The target was a DUF222 domain-containing protein from Microbacterium.

Target sequence: MNTTTPGNPDSIVARDHLEDVVDRLADVVDGLLKGHEEVSCMLEFDQAEALAEVLYAGHHADAAARLMHRWVLTEPDWNDDPEQAATARSWLAISVAPSELDDLDG

Starting antibody Fv, with heavy (H:) and light (L:) chains each numbered sequentially: VH: QVHLVQSGSELKKPGASVKVSCKASGYSIADLVIKWVRQAPGQGLEWMGWISEEYGEPAYAQGFTGRFVFSLDTSVDTAFLEISSLKTEDTGIYYCATLPGGEQVTILEYYYGMAVWGRGTLVTVSS VL: QSVLTQPPSASGTPGQSVNISCSGSSSNIGSNDVYWYQQLPGTAPKLLIYRNDERPSGVPDRFSGSKSDTSASLAISGLRSEDEADYYCATGTDKGFSVLFGGGTKLTVL

Folding the sequences together gives this model.
């Protein structure tokens, strides 16, 4: 077990696999949210944020922002709690390319 | 270069209806959040609400939830504001506005930004 | 109906600097970015400042914005006669992704 050596093959393979699965997760989340508002309505804030955090850590900040946007659109009281509102706004304040928002539109 | 081209001035009597148009060129209106802003004679800017093709039902500010209706026709890239049962206090200039102010845009900026404005449509309601 | 508070008027002479204040609360300016609009007589508003202190392309750098806590300020340096206009601050609110305008400030250049 080579846990301390740079370039450990198991560490590199595990990192590549993690990137691959988060890439697929981003695609799945975007596909589920597109045209399926009922899916967003089923999430609680903590669940939506946990997914957004995974997407963000996997270098899919745009997908994380899109997820939180869809969640906010389905939750009329999302800003009743100041701490929740501040956290949700921080996700909505992530920079996105205009073409990335086109994916949400349709 | 996005432009919002608004319909011309309207002179109406109380009780009539009016439909103001706002045509987007240089951009598909399906990709825009269109905001409506009223300005009564000699007064400041008054937020009326927004409409987007993607994001469900239009949102209206308090005071605009009754006689005011936003709509879109994406086939001609045009937003509409319809005001029914016109009152003299509806007299004013009605602007449409859209787009964030810069690059590397956030989702919030699509809702709050008004980088592009129509020239306004004057609606005059008098008996 | 809530309105961001601006002085109703401001004045200065050519070449001077002027500041226009905008006061809100934790639920609006305290939570969201501030925008500034210039409205020249007989024209539509024009965006001057977004993201509290950013200028769109084509807006001169003598226009600058700032935000602290629940207040914002528009500074105009090197004042010119063509700056005579109405100035509005605006910010987002938590409810319905709506915008709240200030009451406007009429700037006179003497």
């Amino acid at each position: 077990m080579n846990t301390t050596t740079p370039g450990n093959p198991d560490s590199i393979v595990a990192r590549d696999h993690l990137e691959d699965v988060v890439d697929r997760l981003a695609d799945v989340v975007d596909g589920l949210l597109k045209g399926h508002e009922e899916v967003s309505c089923m999430l609680e804030f903590d669940q939506a944020e946990a997914l957004a955090e995974v997407l963000y850590a996997g270098h899919h900040a745009d997908a994380a922002a899109r997820l939180m946007h869809r969640w906010v659109l389905t939750e009329p009281d999302w800003n009743d709690d100041p701490e929740q509102a501040a956290t949700a706004r921080s996700w909505l304040a992530i920079s996105v390319a205009p073409s990335e928002l086109d994916d949400l539109d349709g | 270069q996005v432009h919002l081209v608004q319909s011309g001035s309207e002179l109406k009597k109380p009780g009539a209806s009016v439909k103001v148009s706002c045509k987007a060129s240089g951009y598909s209106i399906a990709d825009l959040v269109i905001k409506w802003v009223r300005q009564a004679p000699g007064q400041g800017l008054e937020w009326m609400g927004w409409i987007s093709e993607e994001y469900g039902e239009p949102a209206y500010a308090q005071g605009f939830t009754g006689r005011f209706v936003f709509s879109l026709d994406t086939s001609v890239d045009t937003a509409f504001l319809e005001i029914s049962s016109l009152k003299t206090e509806d007299t004013g200039i009605y602007y449409c506005a859209t787009l964030p102010g810069g690059e590397q845009v956030t989702i919030l900026e699509y809702y709050y930004g008004m980088a592009v404005w129509g020239r306004g449509t004057l609606v005059t309601v008098s008996s | 109906q809530s309105v961001l508070t601006q002085p109703p008027s401001a004045s200065g002479t050519p070449g001077q600097s002027v500041n226009i204040s905008c006061s809100g609360s934790s639920s609006n300016i305290g939570s969201n970015d501030v925008y500034w609009y210039q409205q020249l007589p007989g024209t539509a508003p024009k965006l001057l400042i977004y993201r509290n202190d950013e200028r769109p392309s084509g807006v001169p750098d003598r226009f600058s914005g700032s935000k602290s806590d629940t207040s914002a300020s528009l500074a105009i340096s090197g004042l010119r006669s063509e700056d005579e206009a109405d100035y509005y601050c605006a910010t987002g609110t938590d409810k319905g992704f709506s915008v709240l305008f200030g009451g406007g400030t009429k700037l006179t250049v003497l």

All structures and binding outcomes described here were computed, and none was measured.

Round 1 combined H:D31N with H:L108K. H:D31 lay near the like-charged D102 and D105 of the target (whose residues carry no prefix). H:L108, in CDR-H3, rested against R89, L92 and A93 and shared a backbone hydrogen bond with L92. Predicted affinity was far lower, and no reliable binding pose emerged. A lysine beside R89 and a nonpolar patch was the likelier culprit, although neither substitution was tested alone.

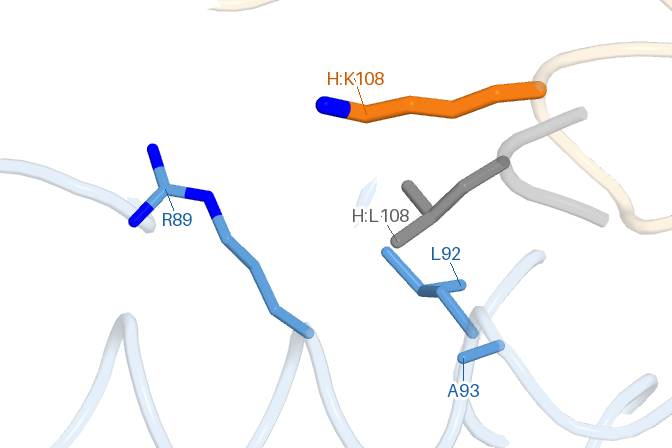
H:L108K near R89, L92 and A93, with the old side chain gray, the new one orange and target residues blue. Throughout, dashed lines are the polar contacts of just the one model drawn; a bond that most other predictions lack is treated as absent in the text.

Round 2 introduced H:Y111W, L:N32F and L:D94Y. H:Y111 lay against H69 and hydrogen-bonded to it, L:N32 grazed R89, and L:D94 contacted N79 and formed a salt bridge with R89. The set was predicted to weaken binding greatly. The complex could not be modelled with confidence, perhaps because three enlarged side chains together crowded the interface.

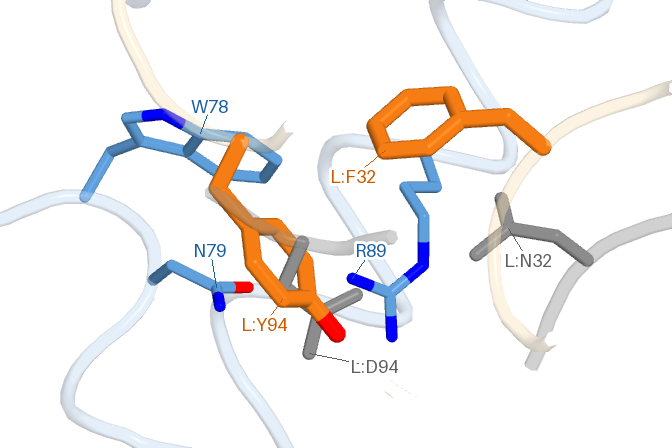
L:D94Y and L:N32F near W78, N79 and R89.

Round 3 tried H:Y55L, H:Q104D and H:I107P. H:Y55 touched H69 and L73 and hydrogen-bonded to D105, while H:Q104 made a backbone hydrogen bond with S95. H:I107 nestled against A65, H69 and L92, pairing its backbone with that of L92. The combination was computed to be strongly unfavorable and gave no dependable pose. Proline lacks an amide hydrogen and restricts the backbone, so it may have disrupted that pairing.

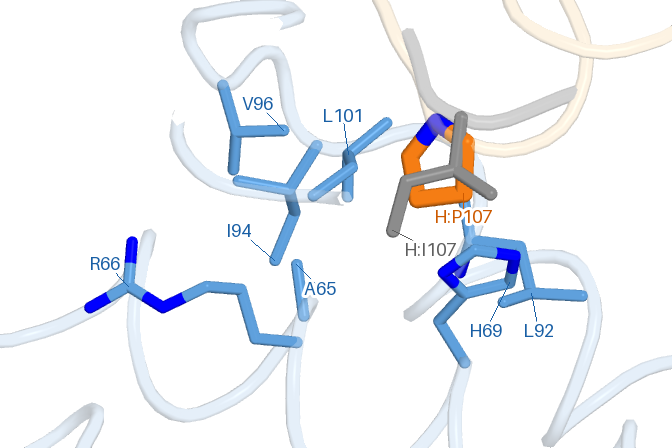
H:I107P among A65, H69 and L92.

Round 4 paired H:V105T with H:I107R. H:V105 shared a backbone hydrogen bond with V96, and H:I107 occupied the patch at A65, H69 and L92. Predicted affinity was lower, leaving the starting design as the running best. The pose was again uncertain, but a long, charged arginine plausibly suited this largely nonpolar patch poorly.

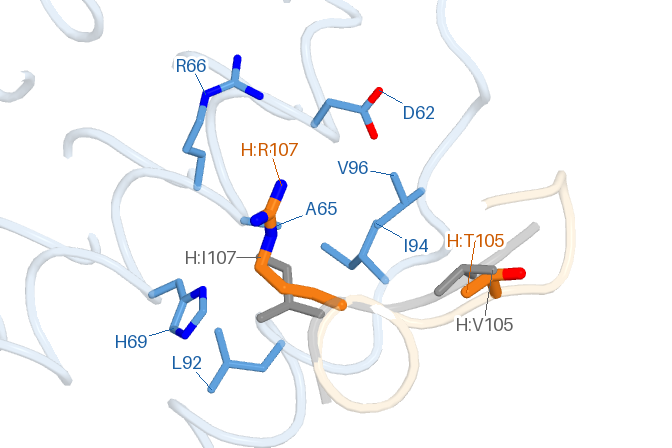
H:I107R and H:V105T near A65, H69, L92 and V96.

Round 5 joined H:D31N, at the aspartate near D102 and D105, to H:V105I, at the valine paired with V96. The pair was predicted to strengthen binding and was carried forward as the running best. H:N31 now rested against D102, while H:I105 kept the backbone bond and reached L101 and L104. Reduced charge repulsion and added hydrophobic contact could both have helped. The result also cast further suspicion on H:L108K in round 1.

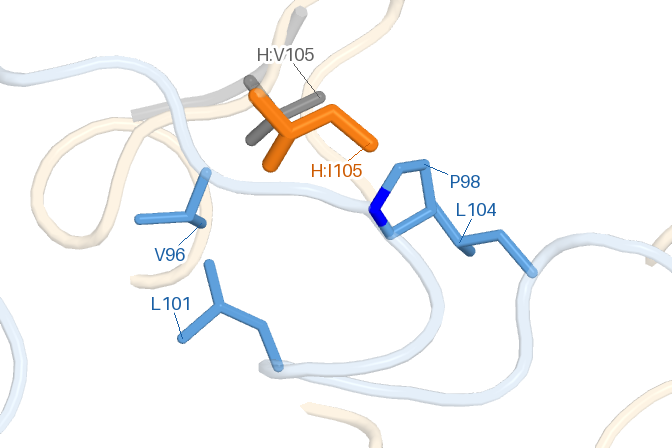
H:V105I beside V96, P98, L101 and L104.

Round 6 tested H:T106S, L:S31I and L:Y50Q. H:T106 lay against A93 and I94, L:S31 only brushed R89, and the framework residue L:Y50 had no consistent target contact. Predicted affinity was higher, and all three substitutions entered the running best. H:S106 retained only A93, L:I31 leaned against R89, and L:Q50 remained out of steady contact. Isoleucine may have covered the aliphatic stem of R89, but its contribution was not isolated.

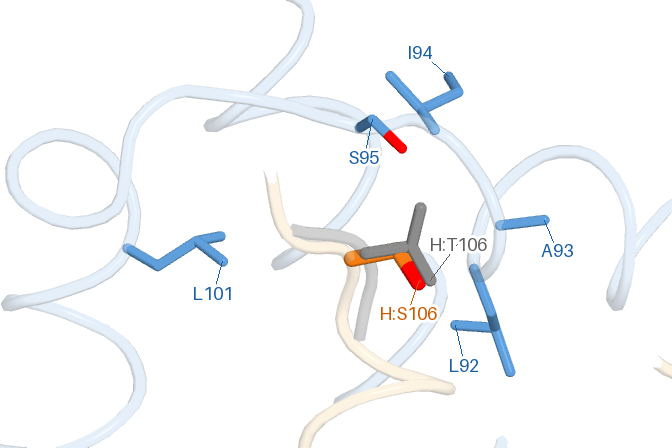
H:T106S beside A93, I94 and S95.

Round 7 made H:Y27F and H:E54S. H:Y27 skimmed D102, and H:E54 formed a salt bridge with R70. Predicted affinity was essentially unchanged, and neither substitution was kept. H:F27 made no steady contact, and H:S54 only grazed D102 and D103. Elsewhere, H:Y55 lost L73 and H:I105 lost P98 and L101, while H:Q104 gained a backbone hydrogen bond with S95. The R70 salt bridge appeared dispensable.

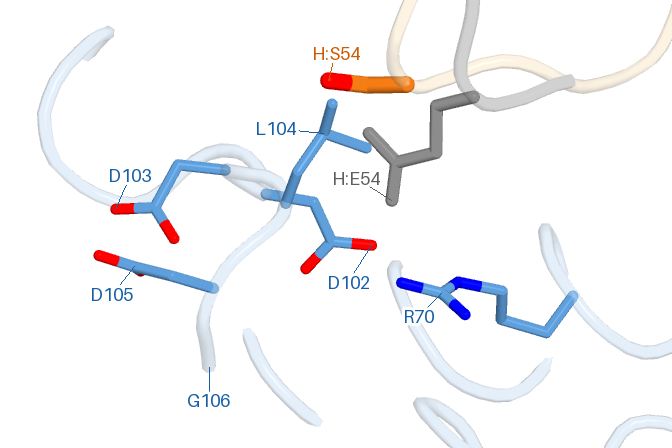
H:E54S near R70, D102 and D103.

Round 8 combined H:E54D, at the partner of R70, with H:Y55F, at the tyrosine lying on H69 and L73. The pair was computed to be unfavorable and was dropped. H:D54 sat near the like charges of D102 and D105, and H:F55 contacted H69 and L101. L101 exchanged H:I105 for H:I107, and L:K95 gained a salt bridge with D80. Because round 7 had tolerated losing the glutamate, the missing tyrosine hydroxyl or the aspartate's placement in this variant seemed likelier causes.

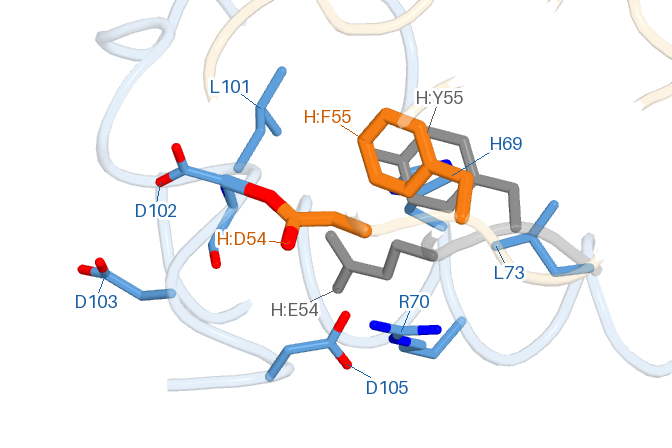
H:E54D and H:Y55F near H69, R70, L73 and D102.

Round 9 brought in H:Y27R, H:Y110G and L:D94F. H:Y27 lightly touched D102, H:Y110 lay against L101, and L:D94 contacted W78 and N79 while pairing with R89. The computed effect was about neutral, so the running best stood. Neither new heavy-chain residue held a target contact, and the H:E54 salt bridge and some packing at L73 and P98 disappeared. L:F94 lay against W78 and R89, where its ring may have offset the losses.

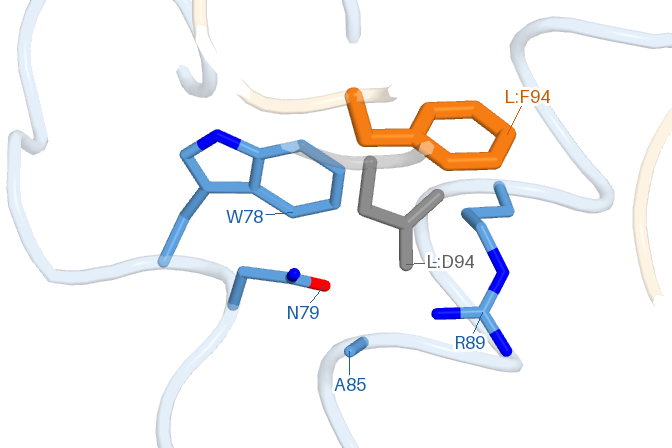
L:D94F beside W78, N79 and R89.

Round 10 coupled H:E54D with H:Y110R, replacing the glutamate paired with R70 and the tyrosine against L101. These substitutions were computed to be favorable, and both joined the running best. H:D54 merely brushed H69, whereas H:R110 formed a salt bridge with D102. H:I107 gained L101, and H:Y55 lost L73. Since H:E54D had also appeared in round 8, the arginine facing an acidic stretch of the target was the likelier contributor.

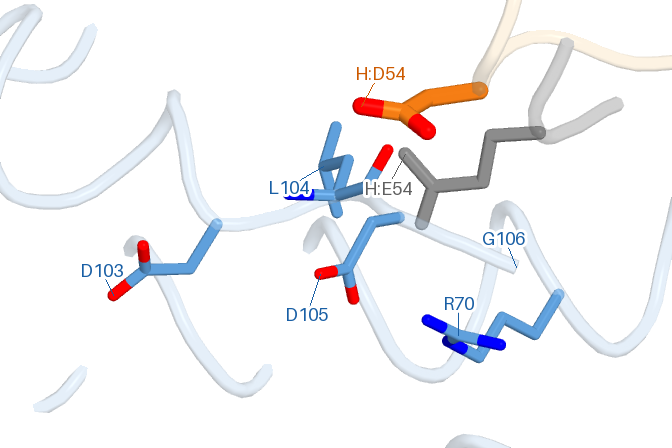
H:E54D near R70, D103 and D105.

Round 11 tried H:I107S, H:Y111P and L:F97L. H:I107 contacted A65, H69, L92 and L101, H:Y111 hydrogen-bonded to H69, and L:F97 sat against V72, W78 and L92. Predicted affinity was much lower, and no trustworthy pose remained. Shrinking all three side chains probably stripped away much of the packing around H69 and L92.

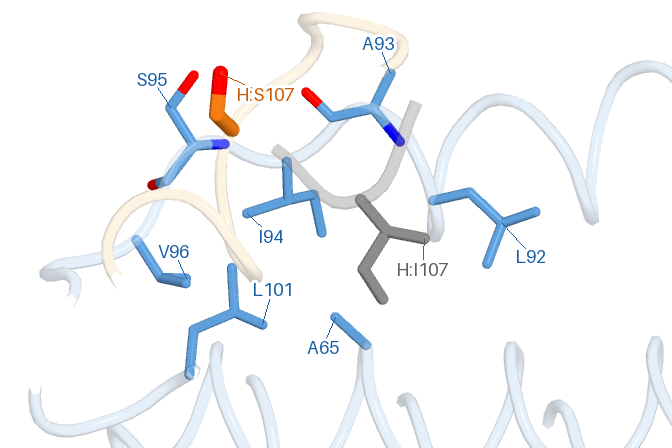
H:I107S, overlaid on the earlier design's pose, near A65, L92 and L101.

Round 12 made H:S52N and H:Q104E. H:S52 had no steady target contact, and H:Q104 lay along S95 and V96. Predicted binding stayed about level, and the pair was not retained. H:N52 found no partner and H:E104 kept both contacts, although H:I107 lost L101. Position H:104 apparently tolerated a negative charge.

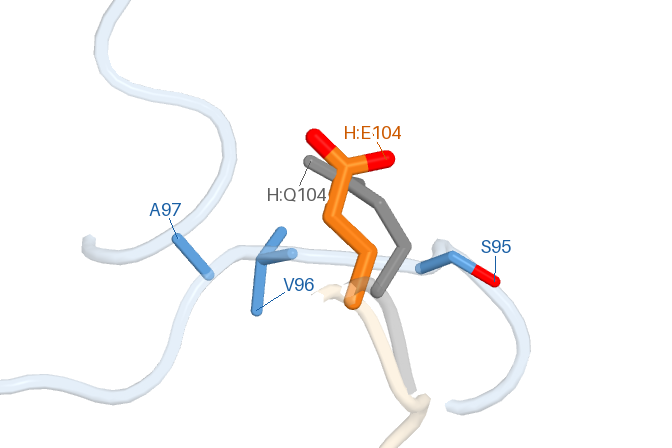
H:Q104E beside S95, V96 and A97.

Round 13 tested H:D54V, H:Q104M and L:F97Y. H:D54 grazed H69, H:Q104 touched S95 and V96, and L:F97 rested on V72, W78 and L92. The set was predicted neither to strengthen nor to weaken binding and was left behind. H:V54 brushed L73, H:M104 preserved the glutamine's contacts, and L:Y97 met its neighbors only lightly. Closer contact between H:Y27 and D102 may have balanced that loosening.

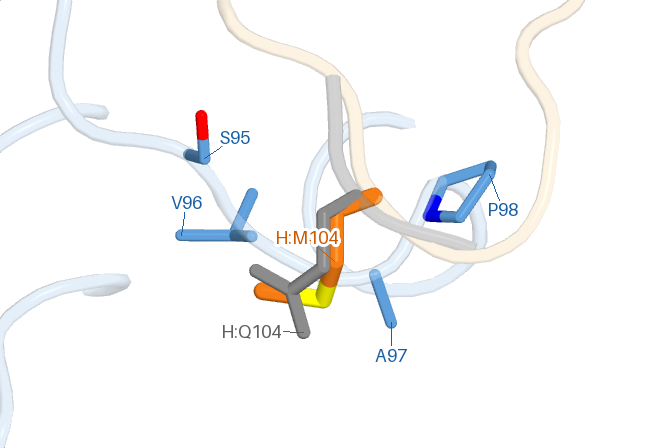
H:Q104M beside S95, V96 and P98.

Round 14 introduced H:G101N, H:S106V and H:Y111H. H:G101 skimmed P98, H:S106 touched A93, and H:Y111 both packed against and hydrogen-bonded to H69. The substitutions were predicted to weaken binding. H:N101 made no steady contact, H:V106 added S95, and H:H111 kept both interactions with H69, but the pose shifted. Contacts with L73 and a hydrogen bond to S95 appeared, while H:Q104 lost V96, H:I107 lost L101 and H:R110 lost its salt bridge. A reseated CDR-H3 may have mattered more than any single lost contact.

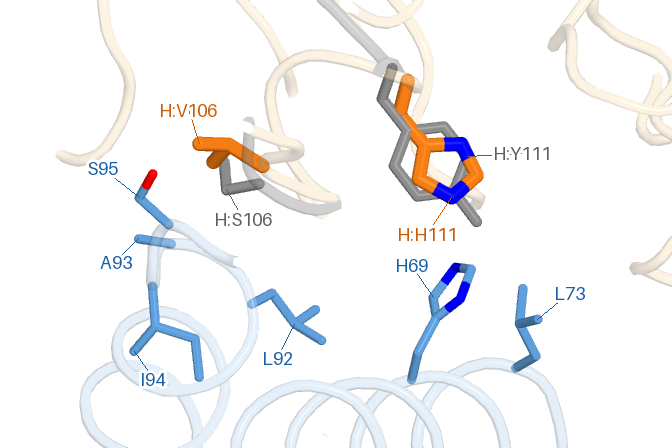
H:S106V and H:Y111H near H69, A93 and S95.

Round 15 combined H:E103R, H:I105R and H:R110I. H:E103 brushed V96, A97 and P98, H:I105 shared a backbone hydrogen bond with V96, and H:R110 paired with D102. Predicted affinity was about the same, and the running best was retained. H:R103 grazed P98, H:R105 only skimmed I94 through V96, H:I110 made no steady contact, and H:I107 lost L101. The contacts did not explain why these losses were tolerated.

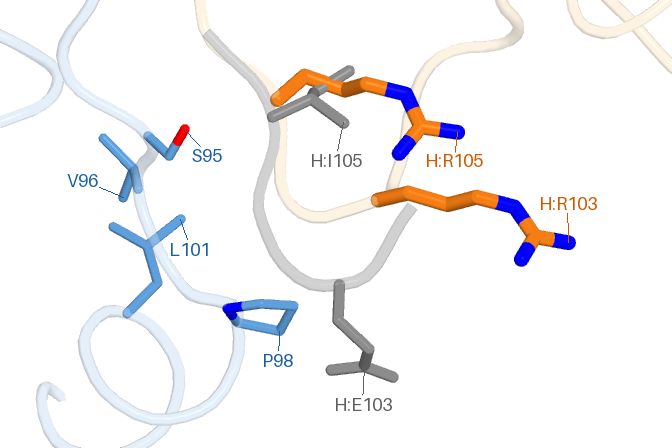
H:I105R and H:E103R near S95, V96 and P98.

The best design overall came from round 10, with predicted affinity far higher than at the start. It carried H:D31N, H:E54D, H:V105I, H:T106S, H:Y110R, L:S31I and L:Y50Q.

Final sequence: VH: QVHLVQSGSELKKPGASVKVSCKASGYSIANLVIKWVRQAPGQGLEWMGWISEDYGEPAYAQGFTGRFVFSLDTSVDTAFLEISSLKTEDTGIYYCATLPGGEQISILERYYGMAVWGRGTLVTVSS VL: QSVLTQPPSASGTPGQSVNISCSGSSSNIGINDVYWYQQLPGTAPKLLIQRNDERPSGVPDRFSGSKSDTSASLAISGLRSEDEADYYCATGTDKGFSVLFGGGTKLTVL

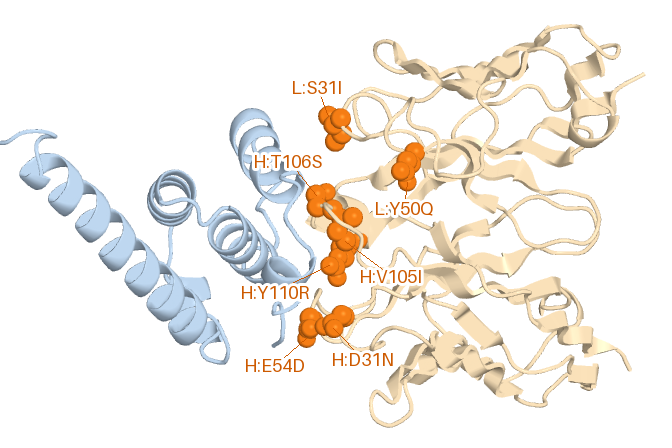
The final complex, with the target pale blue, the binder pale orange and substituted side chains as orange spheres.

Against this target, the predictions favored a CDR-H3 whose backbone paired with L92 and V96, with aliphatic side chains at H:107 and H:108 around L92. Tyrosines at H:55 and H:111 against H69, and phenylalanine at L:97 against V72, W78 and L92, completed the modelled core. Predicted gains accompanied a neutral H:31 and a basic H:110 near D102, along with isoleucines at H:105 and L:31. None of these was tested alone, and the D102 salt bridge was not indispensable. Positions H:54 and H:104 accepted varied chemistry. The predictions argued against positive charge at H:107 or H:108, proline in the contacting stretch of CDR-H3, and shrinking several core side chains at once.